User: What is the target?

Model: It is SERP0684, a UPF0223 protein from Staphylococcus epidermidis. The site lies mainly along its N-terminal loop and the following helix.

User: Here is the target sequence: MEYQYPLDLDWTNDEMMKVIHFFNKIENYYEASVKGDEVLNAYKNFKHIVPGKADEKQIFKEFENKSGYNSYKVVQEIKKNPNQTLFSKDFD

And the starting 91-residue minibinder: MSKYQKRLYEVLQNKEKQEKVDEVIKELPEKDSEIGSRLFKDLKEAAAEGKAESFLNPDGSEEYAKYYYAFKYLSKLFKANEELIEKKLNQ

Modelled complex:
């Protein structure tokens, strides 16, 4: 099933691009692999746009409902393994 | 490149096809229509300025790689609305 990124009409185009950038890194994790520092850098930019935990949780849930990808789990896994460079759903 | 990315790339090189796709986007649900129109406008302007290579390469010359991510959004929109878009483009 095709899904779309969970964007907010109140955001500027640049803000929308940063949010898409973050979710693209999450997609790379599930669909191939991704560098952990790239995810954390994209997450940092996302948090400047969505600083509240409640808002973040809602957006992550919308994305998971549509894509099946758990953004919170990916970010937490990367934070817990700061010396690991490459991450993927298939790497354990 | 996916077939949807190839189709979007082709559309962005042709003003007549751009106008047809604009009409489809305007008929989508309000959120998809508004965001789609805003991001498609950016891509049309970038194509007119000769920046189409940035659509396919996140490491291109653009500081924020913004056109790459707008292109991903629109390619997903093309996939989700394939029948409407192809019907319009083939009229």
């Amino acid at each position: 099933m095709e899904y779309q990124y969970p964007l907010d009409l109140d955001w500027t185009n640049d803000e929308m691009m940063k949010v898409i950038h973050f979710f693209n890194k999450i997609e790379n994790y599930y669909e191939a692999s991704v560098k952990g520092d790239e995810v954390l850098n994209a997450y940092k930019n996302f948090k400047h746009i969505v600083p509240g935990k409640a808002d973040e949780k809602q957006i992550f849930k919308e994305f998971e409902n549509k894509s099946g990808y758990n953004s919170y789990k990916v970010v937490q896994e990367i934070k817990k393994n700061p010396n690991q460079t490459l991450f993927s759903k298939d790497f354990d | 490149m996916s077939k949807y990315q190839k189709r979007l790339y082709e559309v962005l090189q042709n003003k007549e096809k751009q106008e047809k796709v604009d009409e489809v986007i305007k008929e989508l649900p309000e959120k998809d229509s508004e965001i789609g129109s805003r991001l498609f406008k950016d891509l049309k302007e970038a194509a007119a300025e000769g920046k189409a290579e940035s659509f396919l390469n996140p490491d291109g010359s653009e500081e924020y790689a913004k056109y790459y991510y707008a292109f991903k959004y629109l390619s997903k929109l093309f996939k989700a609305n394939e029948e409407l878009i192809e019907k319009k483009l083939n009229q």

How do they meet?

Model: Binder helix 3 lies against target L7, L9, N13 and M16, while helix 5 covers target M17, I20, H21, N24 and the N-terminus. All structures and binding effects here are computed, not measured, and may be mistaken. Each step makes swaps in the template, the best binder so far.

User: Binder Q18 has no lasting target contact, and D42 hydrogen-bonds to target N13. Does Q18I+D42E do anything to predicted binding at all?

Model: Yes, it is predicted to strengthen it, and this becomes the template. E42 keeps the hydrogen bond and rests against target N13 and M17, while binder L39 leaves M17. I18 stays off the interface, so glutamate's extra reach is the likelier cause, though neither swap is tested alone.

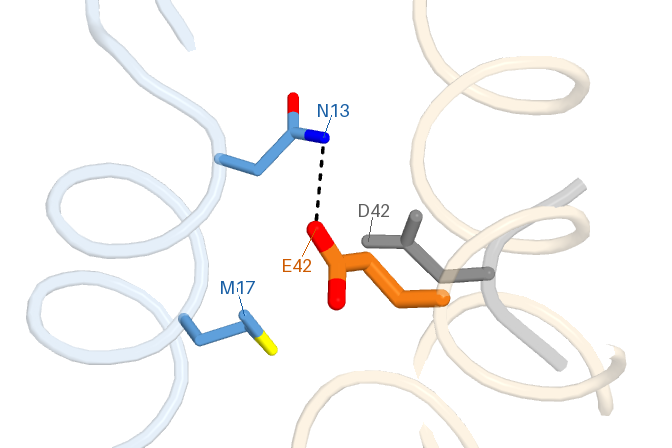
Binder D42E beside target N13 and M17, with the old side chain gray, the new one orange and target residues blue. Each close-up shows one of several predicted models, with close polar atoms joined by dashes; the discussion ignores those that don't recur across predictions.

User: Binder R38 hydrogen-bonds to target N13 and the backbone of L9 and W11, and touches M16. E42 also holds N13. I'm curious whether R38Y+E42Q leaves the target bound more firmly in the predictions.

Model: No, far less firmly, as modelled, so the template stays. The binder cannot be placed reliably. Tyrosine probably cannot reproduce arginine's fan of hydrogen-bond donors, although E42Q may contribute.

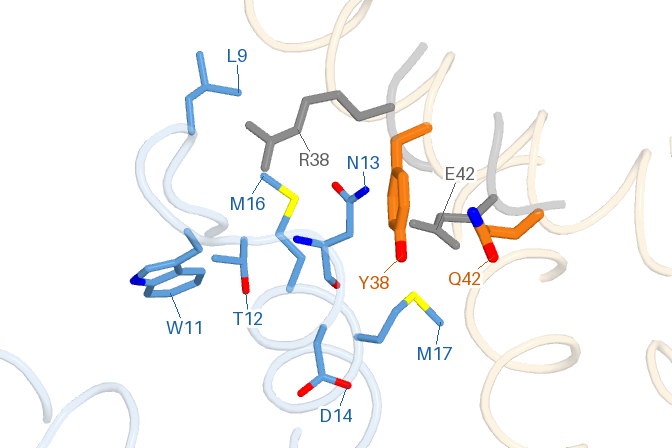
Binder R38Y+E42Q with target L9, W11, N13, M16 and M17.

User: Binder I35 nestles among target L7, L9 and M16, and K72 leans on target N24. Tell me whether I35M+K72N affects predicted binding.

Model: It seems to: predicted binding weakens sharply, and neither swap is kept. No trustworthy arrangement emerges. Flexible methionine may fit that hydrophobic patch less well than branched isoleucine, or asparagine may be too short at 72.

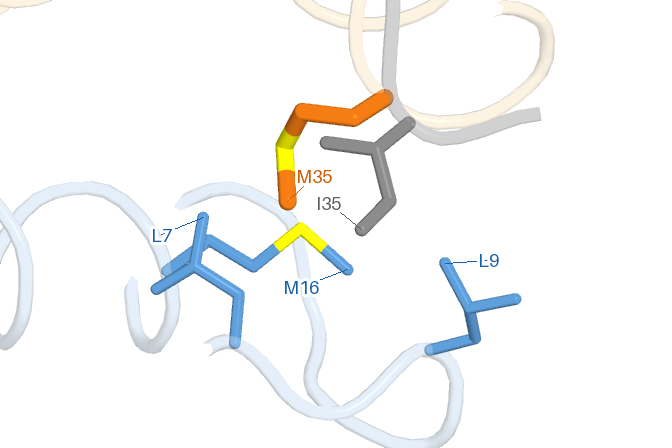
Binder I35M with target L7, L9 and M16.

User: Binder R38 grips the target's loop backbone, while E62 only grazes target K18 and N45. Is predicted binding gained or reduced with R38L+E62Q?

Model: Greatly reduced, in the prediction, so the template stands. The new contacts are uncertain, but leucine's side chain cannot hydrogen-bond, which again suggests that losing arginine is costly.

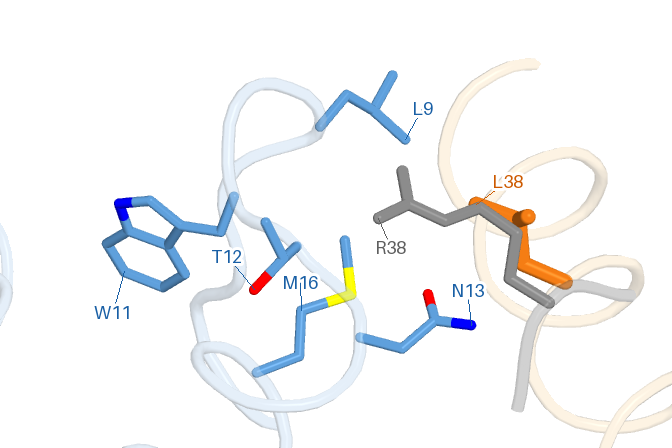
Binder R38L with target L9, W11, N13 and M16.

User: Binder Y69 touches target I20, H21 and N24, K72 touches N24, and Y73 touches Q4, L7 and I20. Does Y69N+K72I+Y73N do anything to predicted binding?

Model: Yes, it is expected to weaken it severely, and the swaps are dropped. The complex has no dependable geometry. Small polar side chains replacing both rings plausibly leave target L7 and I20 uncovered, but the swaps' effects cannot be separated.

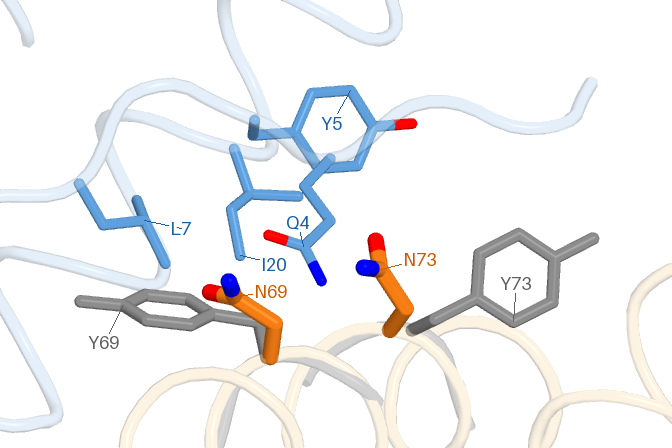
Binder Y69N+Y73N near target Q4, Y5, L7 and I20, with the old binder laid onto the new pose.

User: Binder E62 skims target K18 and N45, and Y69 hydrogen-bonds to target H21. Is E62W+Y69R expected to hold the target more firmly than the template does?

Model: No, much less firmly, by the prediction, and the template is unchanged. The binder's placement is doubtful. Arginine may suit the surface around target I20 poorly, or bulky tryptophan may crowd the rim.

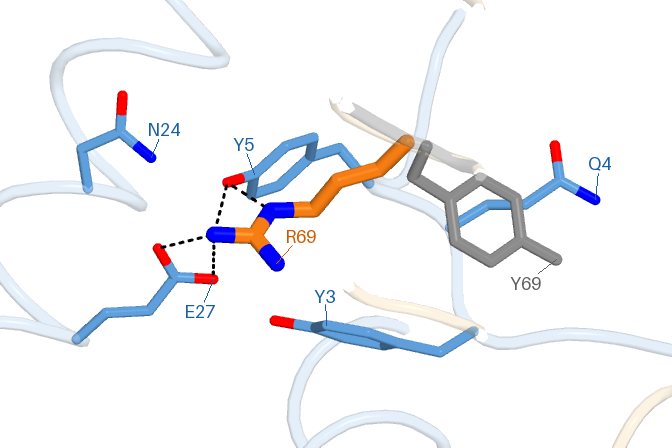
Binder Y69R near target Y3, Y5, N24 and E27, with the old binder overlaid on the new pose.

User: Binder I35 and Y73 both touch target L7. Binder K76 lies along target Y3, Q4 and Y5 and forms a salt bridge with E27. Tell me whether I35L+Y73L+K76I affects modelled binding.

Model: It seems to: modelled binding weakens greatly, so nothing carries forward. There is no reliable structure to inspect. All the replacements are hydrophobic, suggesting that oiliness cannot substitute for the original shapes and charge.

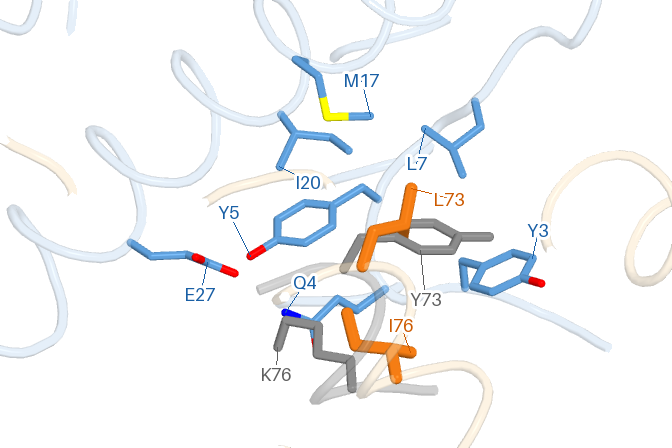
Binder Y73L+K76I with target Y3, Q4, Y5, L7, I20 and E27.

User: Binder K31 hydrogen-bonds to the target's L7 backbone, E42 to its N13, and Y69 to its H21. Is predicted binding gained or reduced with K31M+E42T+Y69T?

Model: Reduced by a wide margin, as computed, and the template stays. T42 still bonds to target N13, but M31 touches only L9 and T69 only I20. Binder R38 also loses target N13, M16 and the L9 backbone. That disruption may outweigh gains elsewhere, including a salt bridge from binder K72 to target E27.

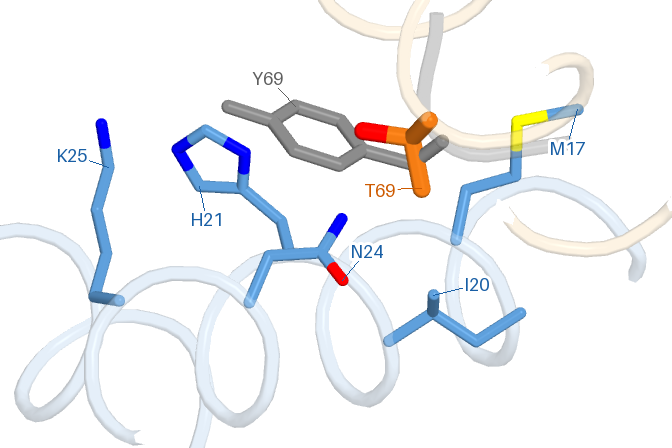
Binder Y69T with target M17, I20, H21 and N24.

User: Binder K31 meets target L7 and L9, while N57 and L74 have no regular target partner. Does K31E+N57D+L74M do anything to predicted binding?

Model: Not really, it is predicted to be about neutral, and the swaps are not adopted. E31 still touches target L9 but loses the L7 backbone bond. Binder K76 loses its bridge to target E27, binder D59 nears the like-charged target E38, and the binder's A80 backbone bonds to target E2. These changes may offset each other, or each matter little.

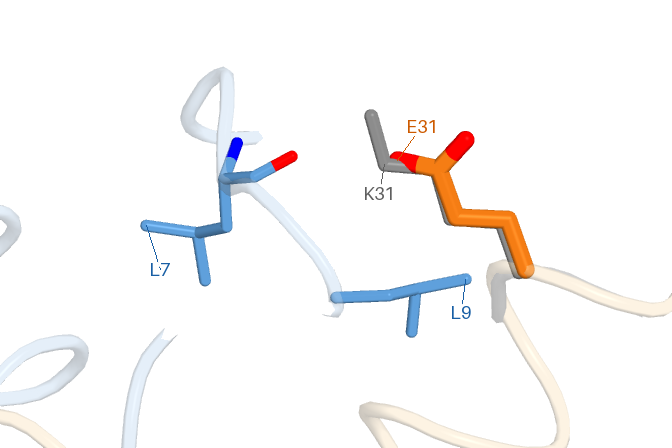
Binder K31E with target L7 and L9.

User: Binder K66 and K79 form salt bridges with target D14 and E2, respectively, and Y69 covers target I20, H21 and N24. I'd like your view on whether K66L+Y69S+K79N gives a firmer predicted hold.

Model: No, the predicted hold is about as firm, so the template remains. L66 lies against target M17, K18 and H21, S69 hydrogen-bonds to H21 and N24, and N79 touches M1. Binder D32 also bonds to target Y3 and Q4. These gains may compensate for the lost ring and salt bridges, so tyrosine at 69 appears replaceable in some settings.

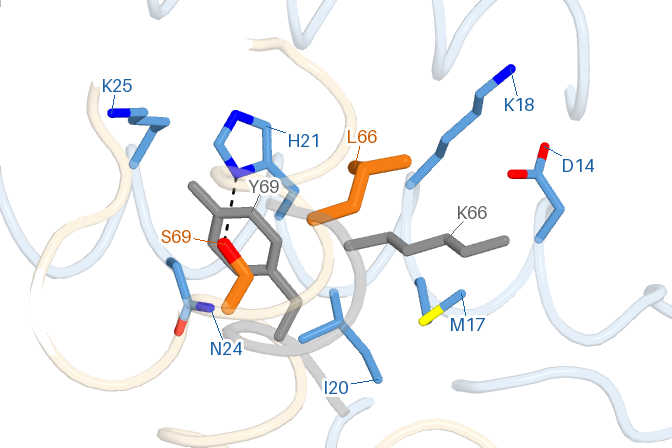
Binder K66L+Y69S with target D14, M17, K18, H21 and N24.

User: Binder Y4, E49 and A52, in helices 1, 3 and 4, make no sustained contact with the target. Tell me whether Y4D+E49A+A52S affects predicted binding.

Model: It seems to: predicted binding improves slightly, making this the template. The new residues also stay clear of the target, so contacts do not explain the gain.

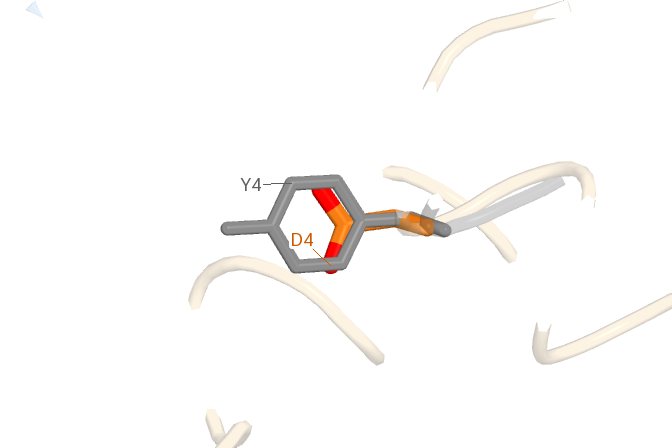
Binder Y4D, with no target residue close enough to draw.

User: Binder R38 holds the target's loop backbone, Y73 covers its Q4, L7 and I20, and K79 pairs with its E2. Is predicted binding gained or reduced with R38I+Y73S+K79Y?

Model: Steeply reduced, in the prediction, and the swaps are discarded. No credible binding geometry appears. Losing both arginine's hydrogen bonds and the ring at 73 is a likely cause, though K79Y could contribute.

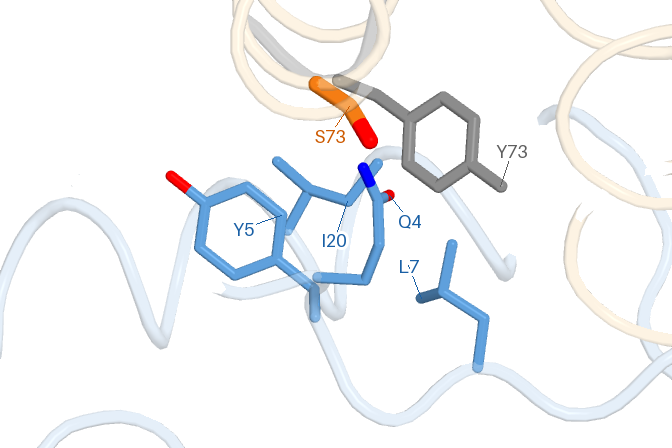
Binder Y73S with target Q4, Y5, L7 and I20.

User: Binder K66 and A70 touch target M17, K66 also pairs with D14, and Y73 spans Q4, L7 and I20. Does K66N+A70M+Y73T do anything to predicted binding?

Model: Yes, it is predicted to weaken it, so the template holds. N66 and M70 still touch target M17, but the D14 bridge is gone. T73 meets target Y5 and I20 while giving up Q4 and L7, and binder E42 loses its bond to target N13. The smaller side chain at 73 may let the interface shift, though it is not tested alone.

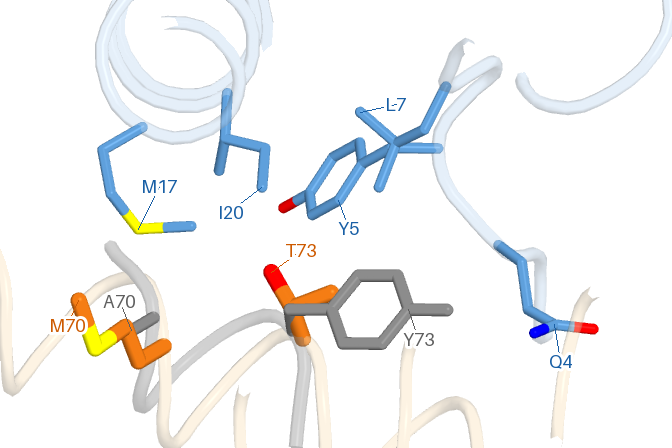
Binder A70M+Y73T with target Q4, Y5, L7, M17 and I20.

User: On binder helix 5, K72 rests against target N24, while A65 and E86 lack persistent target contacts. I'm curious whether A65Q+K72R+E86L leaves the target bound more firmly in the predictions.

Model: Yes, slightly more firmly, as modelled, and it becomes the template. R72 keeps target N24, hydrogen-bonds to Y5 and forms a salt bridge with E27. Q65 only brushes target H21, L86 stays off the interface, and binder D59 approaches the like-charged target E38. Arginine's reach and broad charged tip plausibly help, but its share is not isolated.

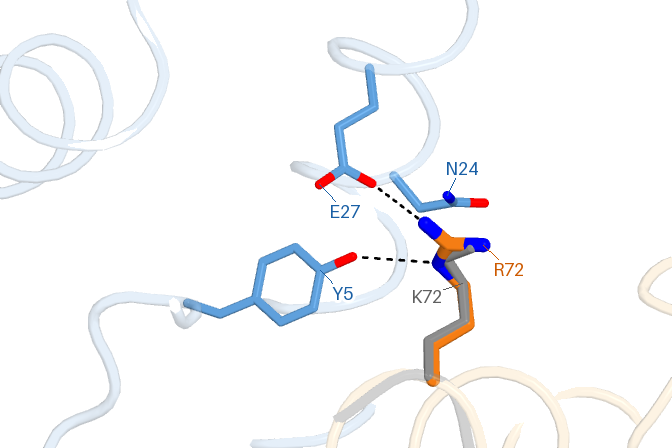
Binder K72R with target Y5, N24 and E27.

User: Which design is best overall?

Model: The current template, carrying Y4D+Q18I+D42E+E49A+A52S+A65Q+K72R+E86L. It is predicted to bind far better than the start, with a confidently modelled interface.

Its sequence is: MSKDQKRLYEVLQNKEKIEKVDEVIKELPEKDSEIGSRLFKELKEAAAAGKSESFLNPDGSEEYQKYYYAFRYLSKLFKANEELILKKLNQ

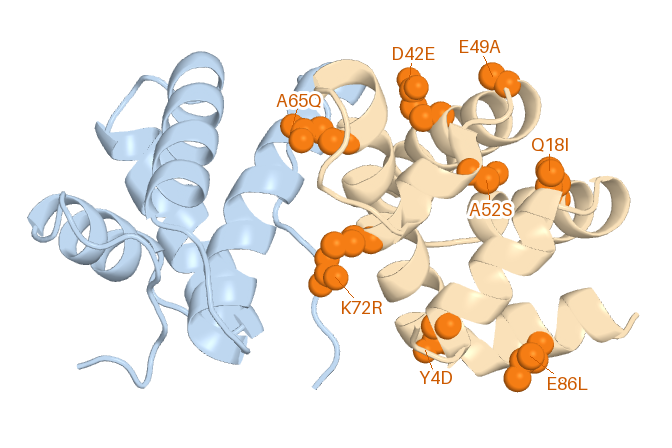
The final complex, with the target pale blue, the binder pale orange and side chains that differ from the start as orange spheres.

User: What does this target want from a binder?

Model: On binder helix 3, the predictions favor arginine at 38 to hydrogen-bond with the target's loop backbone, isoleucine at 35 against its L7, L9 and M16, and glutamate at 42 reaching its N13 and M17. On helix 5, they favor tyrosine at 73 across target L7 and I20, with long positive side chains at 72 and 76 near target Y5 and E27.

Binder positions 31, 66 and 79 look more tolerant. Position 69 seems to want a hydrogen bond to target H21, from tyrosine or, with accompanying swaps, serine.

The predictions argue against replacing binder R38, reshaping I35 or shrinking Y73. Every step that does so fares worse, although each also includes other swaps.